Reshaping a minibinder for an archaeal MarR family regulator

A surface made largely of strands and loops poses a mixed chemical problem. Its nonpolar side chains need covering, while its exposed backbone groups need hydrogen-bond partners to replace the water a binder displaces. Here that surface belongs to a MarR family transcriptional regulator from Archaea, and the binder is a 72-residue minibinder. All structures and binding effects described here come from computation, not experiment.

Target sequence: MVLATQMLKENEYVDNLPPSALEVLSVLRREGPLTPKELFEKTELAPRTVRYALKVLLNYKLVKKVPNLQDLRQNFYVVLE

Starting binder sequence: SEDEALFRRLMEALDDMRRVRVAGIRALYERLRRGAERYLSGEVPGFSPERRRRFRERYREVEALFLRELRQ

The predicted pose of the binder on its target:
């Protein structure tokens, strides 16, 4: 039951996500692990908009944070399977 | 100290990477390798030979997990 609920939630997120979150998710799906700085560079979104989009995606369990050994101040964000 | 905090954060970061069930796992592995090189090389201030050895051991364990996933 829990797994089925998670799958349905993921299938329904497109209509409930802000456009910025959809854009960030799309870029992460195409380009793999990215930091917020790299997302600023790859989108035309303001830095605070990117960070908000990432917060939304984290809350929906669509992405996770992974440590970035090159710069511990910024995590990579990756799409969950 | 700052050196101890950095080492602790690096070891915790490696432990966090043991579970590699994400899209783009090959690209994530490449990021891991690149990020780890500076700590393995001994060119980081405050990274004693003992801490470098412990980091290397943990890194090799995590790398083995990534390589196993990439071969499947």

The binder's first helix lies against target V66, P67 and L72, the following loop meets target K64, V78 and V79, and the second helix reaches target P33, E38, V66, L69 and F76. Each round modifies the reference, the best design so far, which is initially this starting sequence.

Round 1 makes R21K+A23S in the binder's loop. R21 only brushes target L80 and E81, while A23 rests on target V79 and shares a backbone hydrogen bond with it. Predicted affinity increases, and this design becomes the reference. K21 and S23 make the same contacts as their predecessors, so the gain has no evident explanation and cannot be assigned to either change.

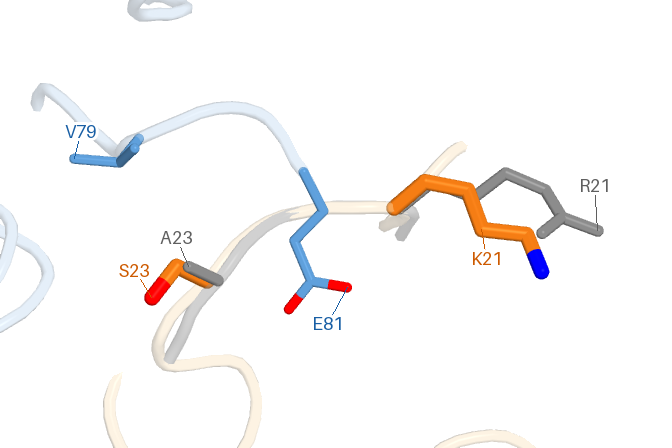
R21K+A23S near target V79 and E81, with old side chains in gray, new ones in orange and target residues in blue. In every panel, a dashed line is a polar contact in that particular model; a bond that most other predictions lack is treated as absent in the text.

Round 2 tries L6R+K21S. L6, in the first helix, grazes target L72, and K21 grazes target L80 and E81. Predicted affinity decreases sharply. R6 finds no lasting partner, S21 just reaches target L80, and binder R9 and L10 both lose target L72, suggesting that the first helix is unseated.

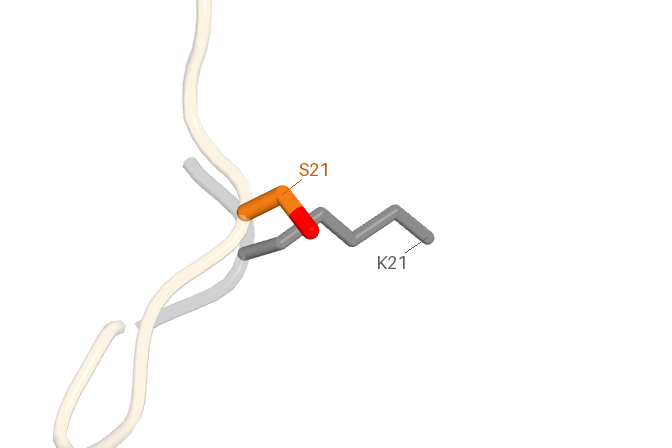
K21S, with no target residue near enough to be drawn.

Round 3 makes M17Y in the first helix, where methionine lies against target V66. The design ranks far better and becomes the reference. Y17 keeps that contact and hydrogen-bonds to the backbone of target P67. Binder D16 gains a backbone hydrogen bond to target K64 and contact with target V66, which binder L28 gives up, and binder R19 meets target L80. Tyrosine probably suits this spot by combining a nonpolar ring with a polar tip.

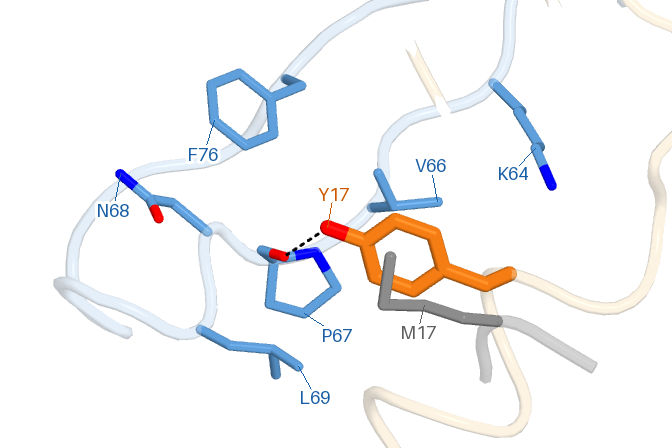
M17Y among target K64, V66, P67, N68, L69 and F76.

Round 4 tests Y39L in the second helix. Y39 leans on target L69 and hydrogen-bonds to its backbone. Predicted affinity is lower. Leucine preserves the packing but has no hydroxyl, and the missing hydrogen bond is a likely cause.

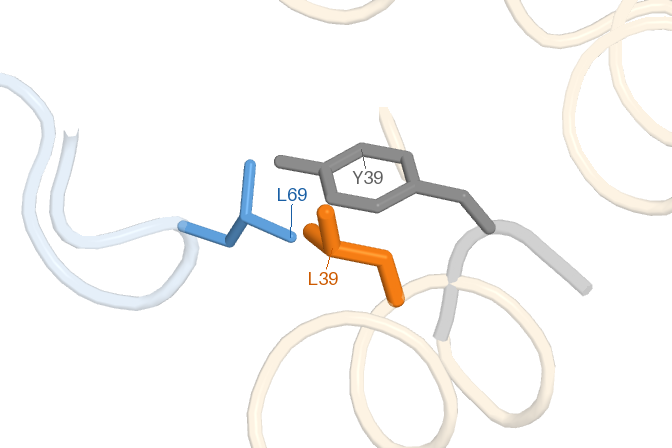
Y39L beside target L69.

Round 5 introduces G35L in the same helix, where glycine scarcely reaches target L69 and Q70. The change is predicted to be deleterious. L35 contacts target N68, L69, Q70 and F76 and adds a backbone hydrogen bond to that glutamine, but binder D16 loses target V66. The added bulk may shift the binder, a reminder that more contacts need not mean a better fit.

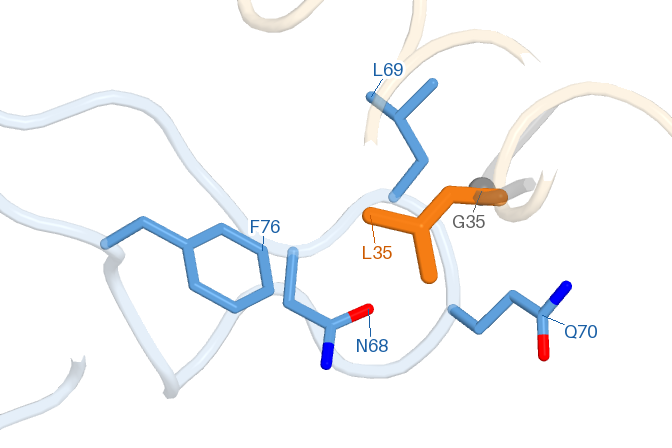
G35L with target N68, L69, Q70 and F76.

Round 6 combines V22S+R31I. In the loop, V22 sits on target V78. In the second helix, R31 forms a salt bridge with target E38, hydrogen-bonds to the backbone of target P33 and lies against target F76. The pair ranks far worse. S22 trades its packing for a hydrogen bond to the backbone of target V79, while I31 touches target P33 and F76 without arginine's polar links. Either loss could contribute.

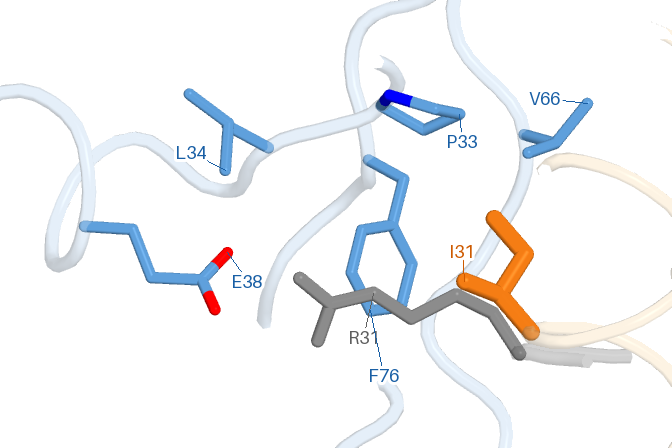
R31I with target P33, L34, E38, V66 and F76.

Round 7 tries V22T+R31I, again replacing the valine on target V78 and the arginine paired with target E38. Predicted affinity decreases, though less than in round 6. I31 behaves as before, but T22 both bonds to the backbone of target V79 and stays on target V78. Threonine's extra methyl group probably softens the loss.

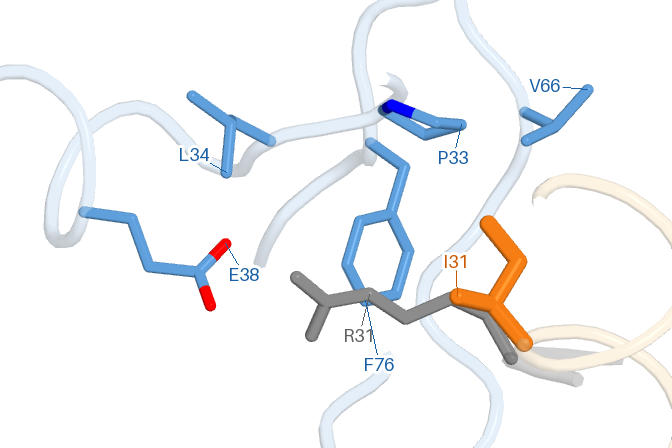
R31I amid target P33, L34, E38, V66 and F76.

Round 8 makes L10N in the first helix, where leucine covers target L72. Predicted affinity is much lower. N10 only skims target L69 and L72, and binder R19 loses target K64 and L80. A short polar amide seems a poor match for these leucines.

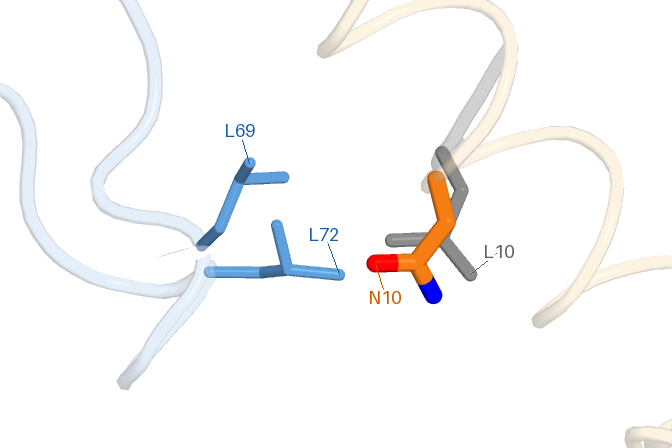
L10N near target L69 and L72.

Round 9 tests K21L+G35Q. In the current reference, K21 shares a backbone hydrogen bond with target E81, and G35 lightly touches target L69 and Q70. The combination is predicted to be strongly deleterious. No reliable bound arrangement emerges, so contacts cannot explain the result.

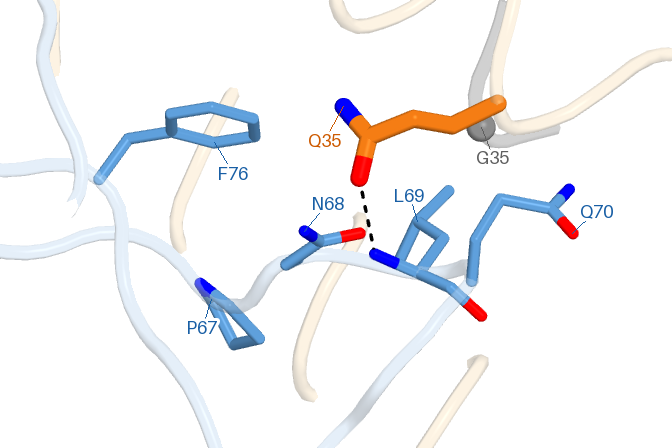
G35Q with target P67, N68, L69, Q70 and F76.

Round 10 makes Y17A+G35Y. Y17 engages target V66 and the backbone of target P67, while G35 borders target L69 and Q70. The design ranks far worse, and its placement on the target is uncertain. Removing the ring at binder position 17 and crowding position 35 are both plausible causes.

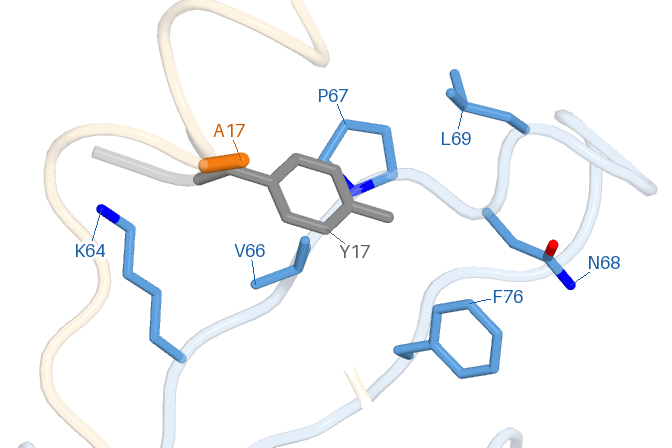
Y17A among target K64, V66, P67, N68, L69 and F76.

Round 11 introduces D16Q+L28R. D16, in the first helix, contacts target V66 and P67 and makes a backbone hydrogen bond to target K64. L28, in the second, rests on target P33. Predicted affinity decreases greatly. Q16 retains only target P67, R28 moves to target V78, and the loop loses its backbone bonds to target K64 and E81. A charge amid nonpolar residues may be disruptive, though the two changes are not separated.

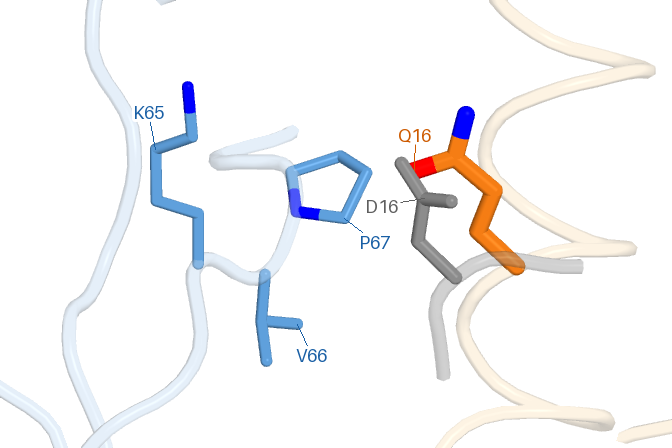
D16Q beside target K65, V66 and P67.

Round 12 tests V22S alone, replacing the loop valine that meets target V78. Predicted affinity is lower. S22 again bonds to the backbone of target V79, apparently too little to offset the lost packing and lost bonds to target K64. The steeper fall in round 6 suggests that R31I carries its own cost.

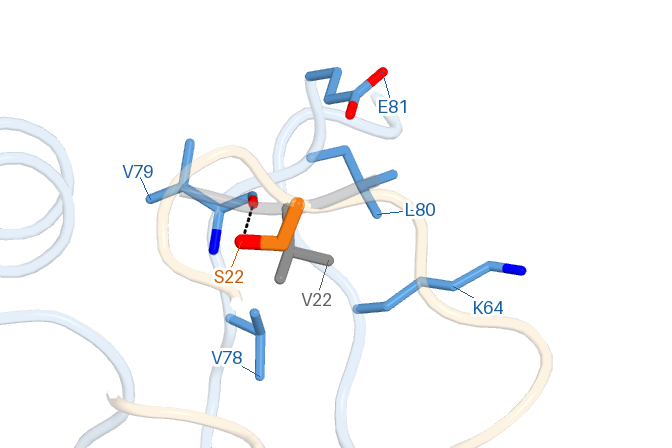
V22S with target K64, V78, V79, L80 and E81.

Round 13 tries L28F+G35V in the second helix, where L28 contacts target P33 and G35 grazes target L69 and Q70. The pair ranks far worse. The modelled complex is too uncertain to read, but both changes add bulk and could hold the helix away from the target.

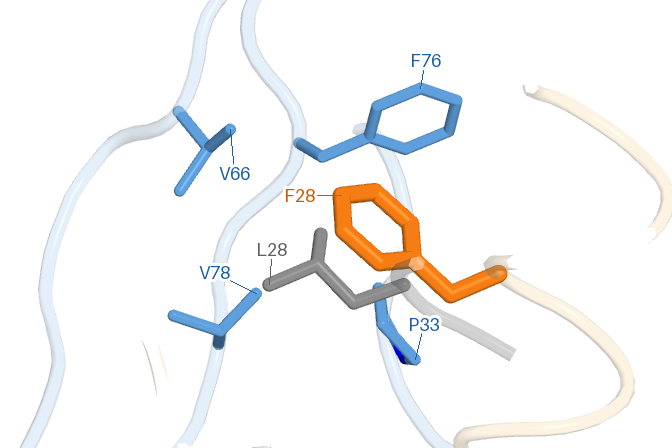
L28F near target P33, V66, F76 and V78.

Round 14 makes L28M+L32M in that helix. L28 lies on target P33, and L32 just reaches target L69. Predicted affinity is much lower. M28 spreads across target P33, V66 and V78, and M32 stays marginal, but binder D16 and R19 lose their backbone bonds to target K64. The longer side chains may disturb the neighbouring fit.

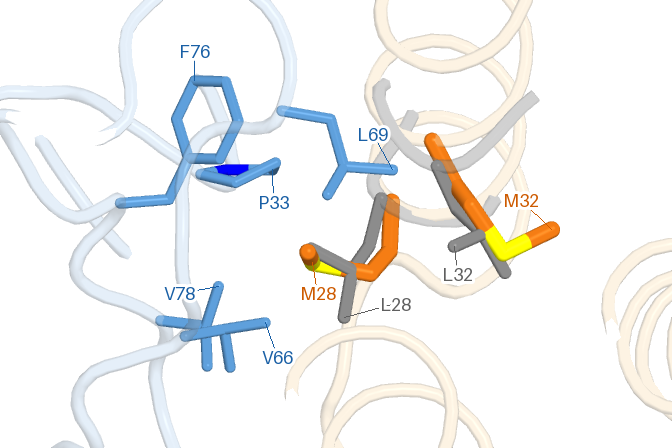
L28M+L32M with target P33, V66, L69, F76 and V78.

Round 15 combines Y17A+S23E. Y17 meets target V66 and P67, while S23 in this reference rests on target V79 and hydrogen-bonds to the backbones of target R29 and V79. The pair is predicted to be highly deleterious. There is no dependable structure to interpret, although round 10 also pairs Y17A with such a result, making the lost tyrosine a reasonable suspect.

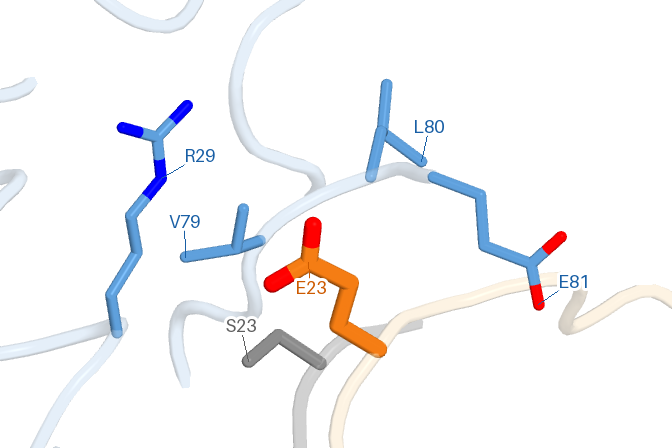
S23E near target R29, V79, L80 and E81.

Round 16 tests S23T, replacing the serine that links target R29 and V79. The change is predicted to be neutral, and the reference stands. T23 keeps its interactions with target V79 and exchanges the hydrogen bond to target R29 for packing, apparently an even trade.

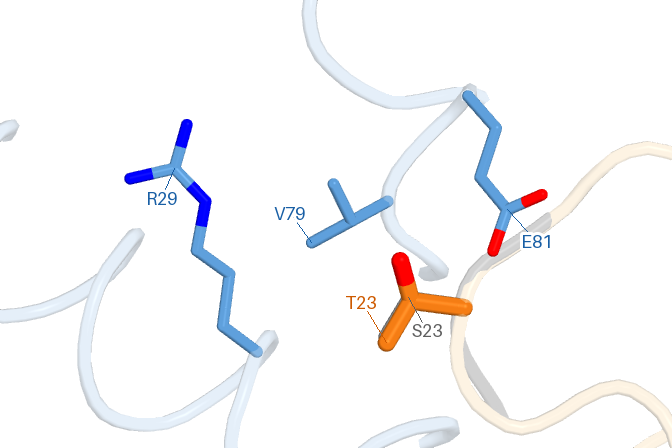
S23T with target R29, V79 and E81.

Round 17 introduces A36L in the second helix, where alanine brushes target L69. Predicted affinity decreases steeply. L36 contacts that leucine more fully, but binder D16 loses target K64 and V66, and binder R19 loses target L80. As in round 5, local bulk seems to cost contacts elsewhere.

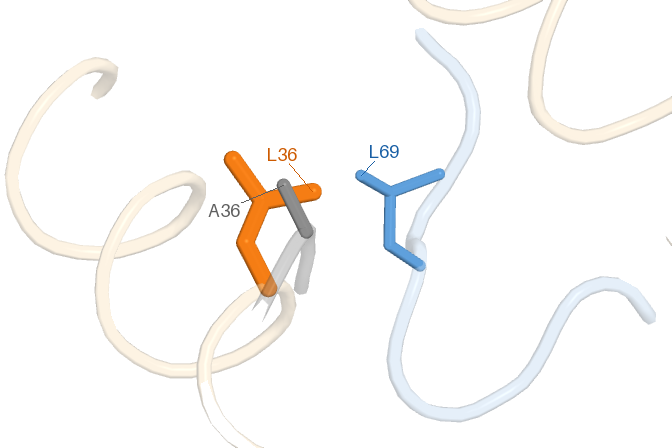
A36L beside target L69.

Round 18 makes A27L, early in the second helix, where alanine sits against target P33. The design ranks about the same and is not carried forward. L27 keeps the contact, while binder R31 loses its hydrogen bond to that proline's backbone. There appears to be room for leucine, but no net reward.

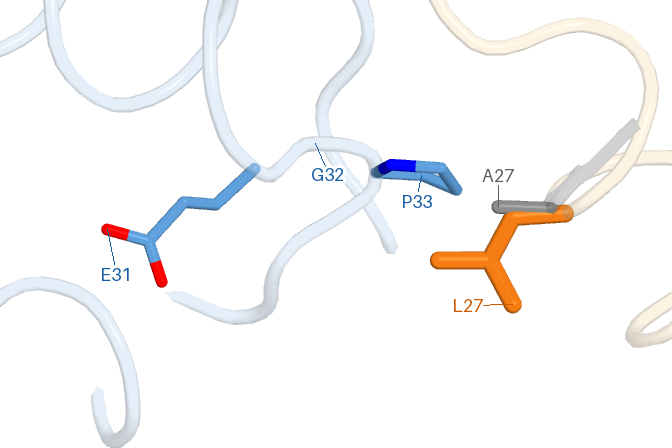
A27L near target E31, G32 and P33.

Round 19 tries R34Q in the second helix, where arginine makes glancing contact with target Q70. Predicted affinity is essentially unchanged, so the reference is kept. Binder Q34 gains a backbone hydrogen bond to target Q70, perhaps worth little where water competes for it.

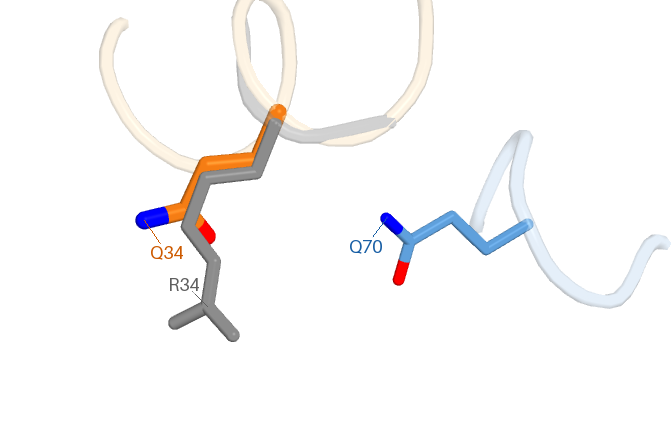
R34Q beside target Q70.

The best design overall is the one from round 3, carrying M17Y+R21K+A23S. Its predicted affinity is far higher than that of the start, and its interface is modelled with confidence.

Final binder sequence: SEDEALFRRLMEALDDYRRVKVSGIRALYERLRRGAERYLSGEVPGFSPERRRRFRERYREVEALFLRELRQ

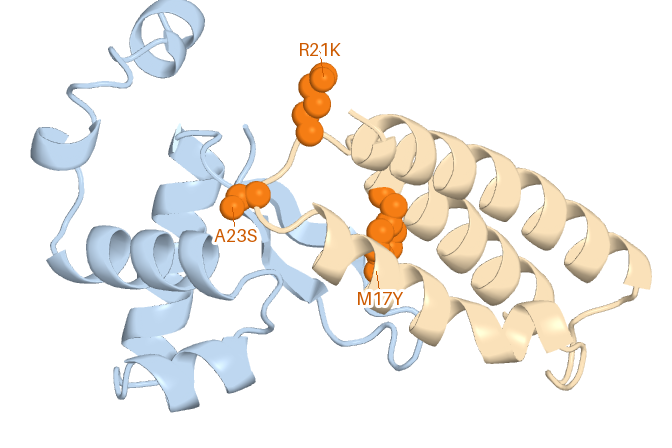
The whole final complex, with the target in pale blue, the binder in pale orange and the side chains changed by M17Y+R21K+A23S as orange spheres.

For this target, the predictions favor nonpolar packing joined to hydrogen bonds with the target's backbone. The clearest case is tyrosine at binder position 17, serving target V66 and P67. They also favor leucine at 10 against target L72, valine at 22 against target V78, tyrosine at 39 for the backbone of target L69, and probably arginine at 31 for target E38. Binder position 23 accepts serine or threonine, 27 alanine or leucine, and 34 arginine or glutamine. Keeping binder D16, K21 and L28 is prudent, though they are tested only in paired changes.

The predictions argue against small polar residues at binder positions 10 and 22, and against larger side chains at 35 and 36, where glycine and alanine face the target loop around L69. They also discourage new contacts that come at the expense of the backbone hydrogen bonds from binder D16 and R19 to target K64.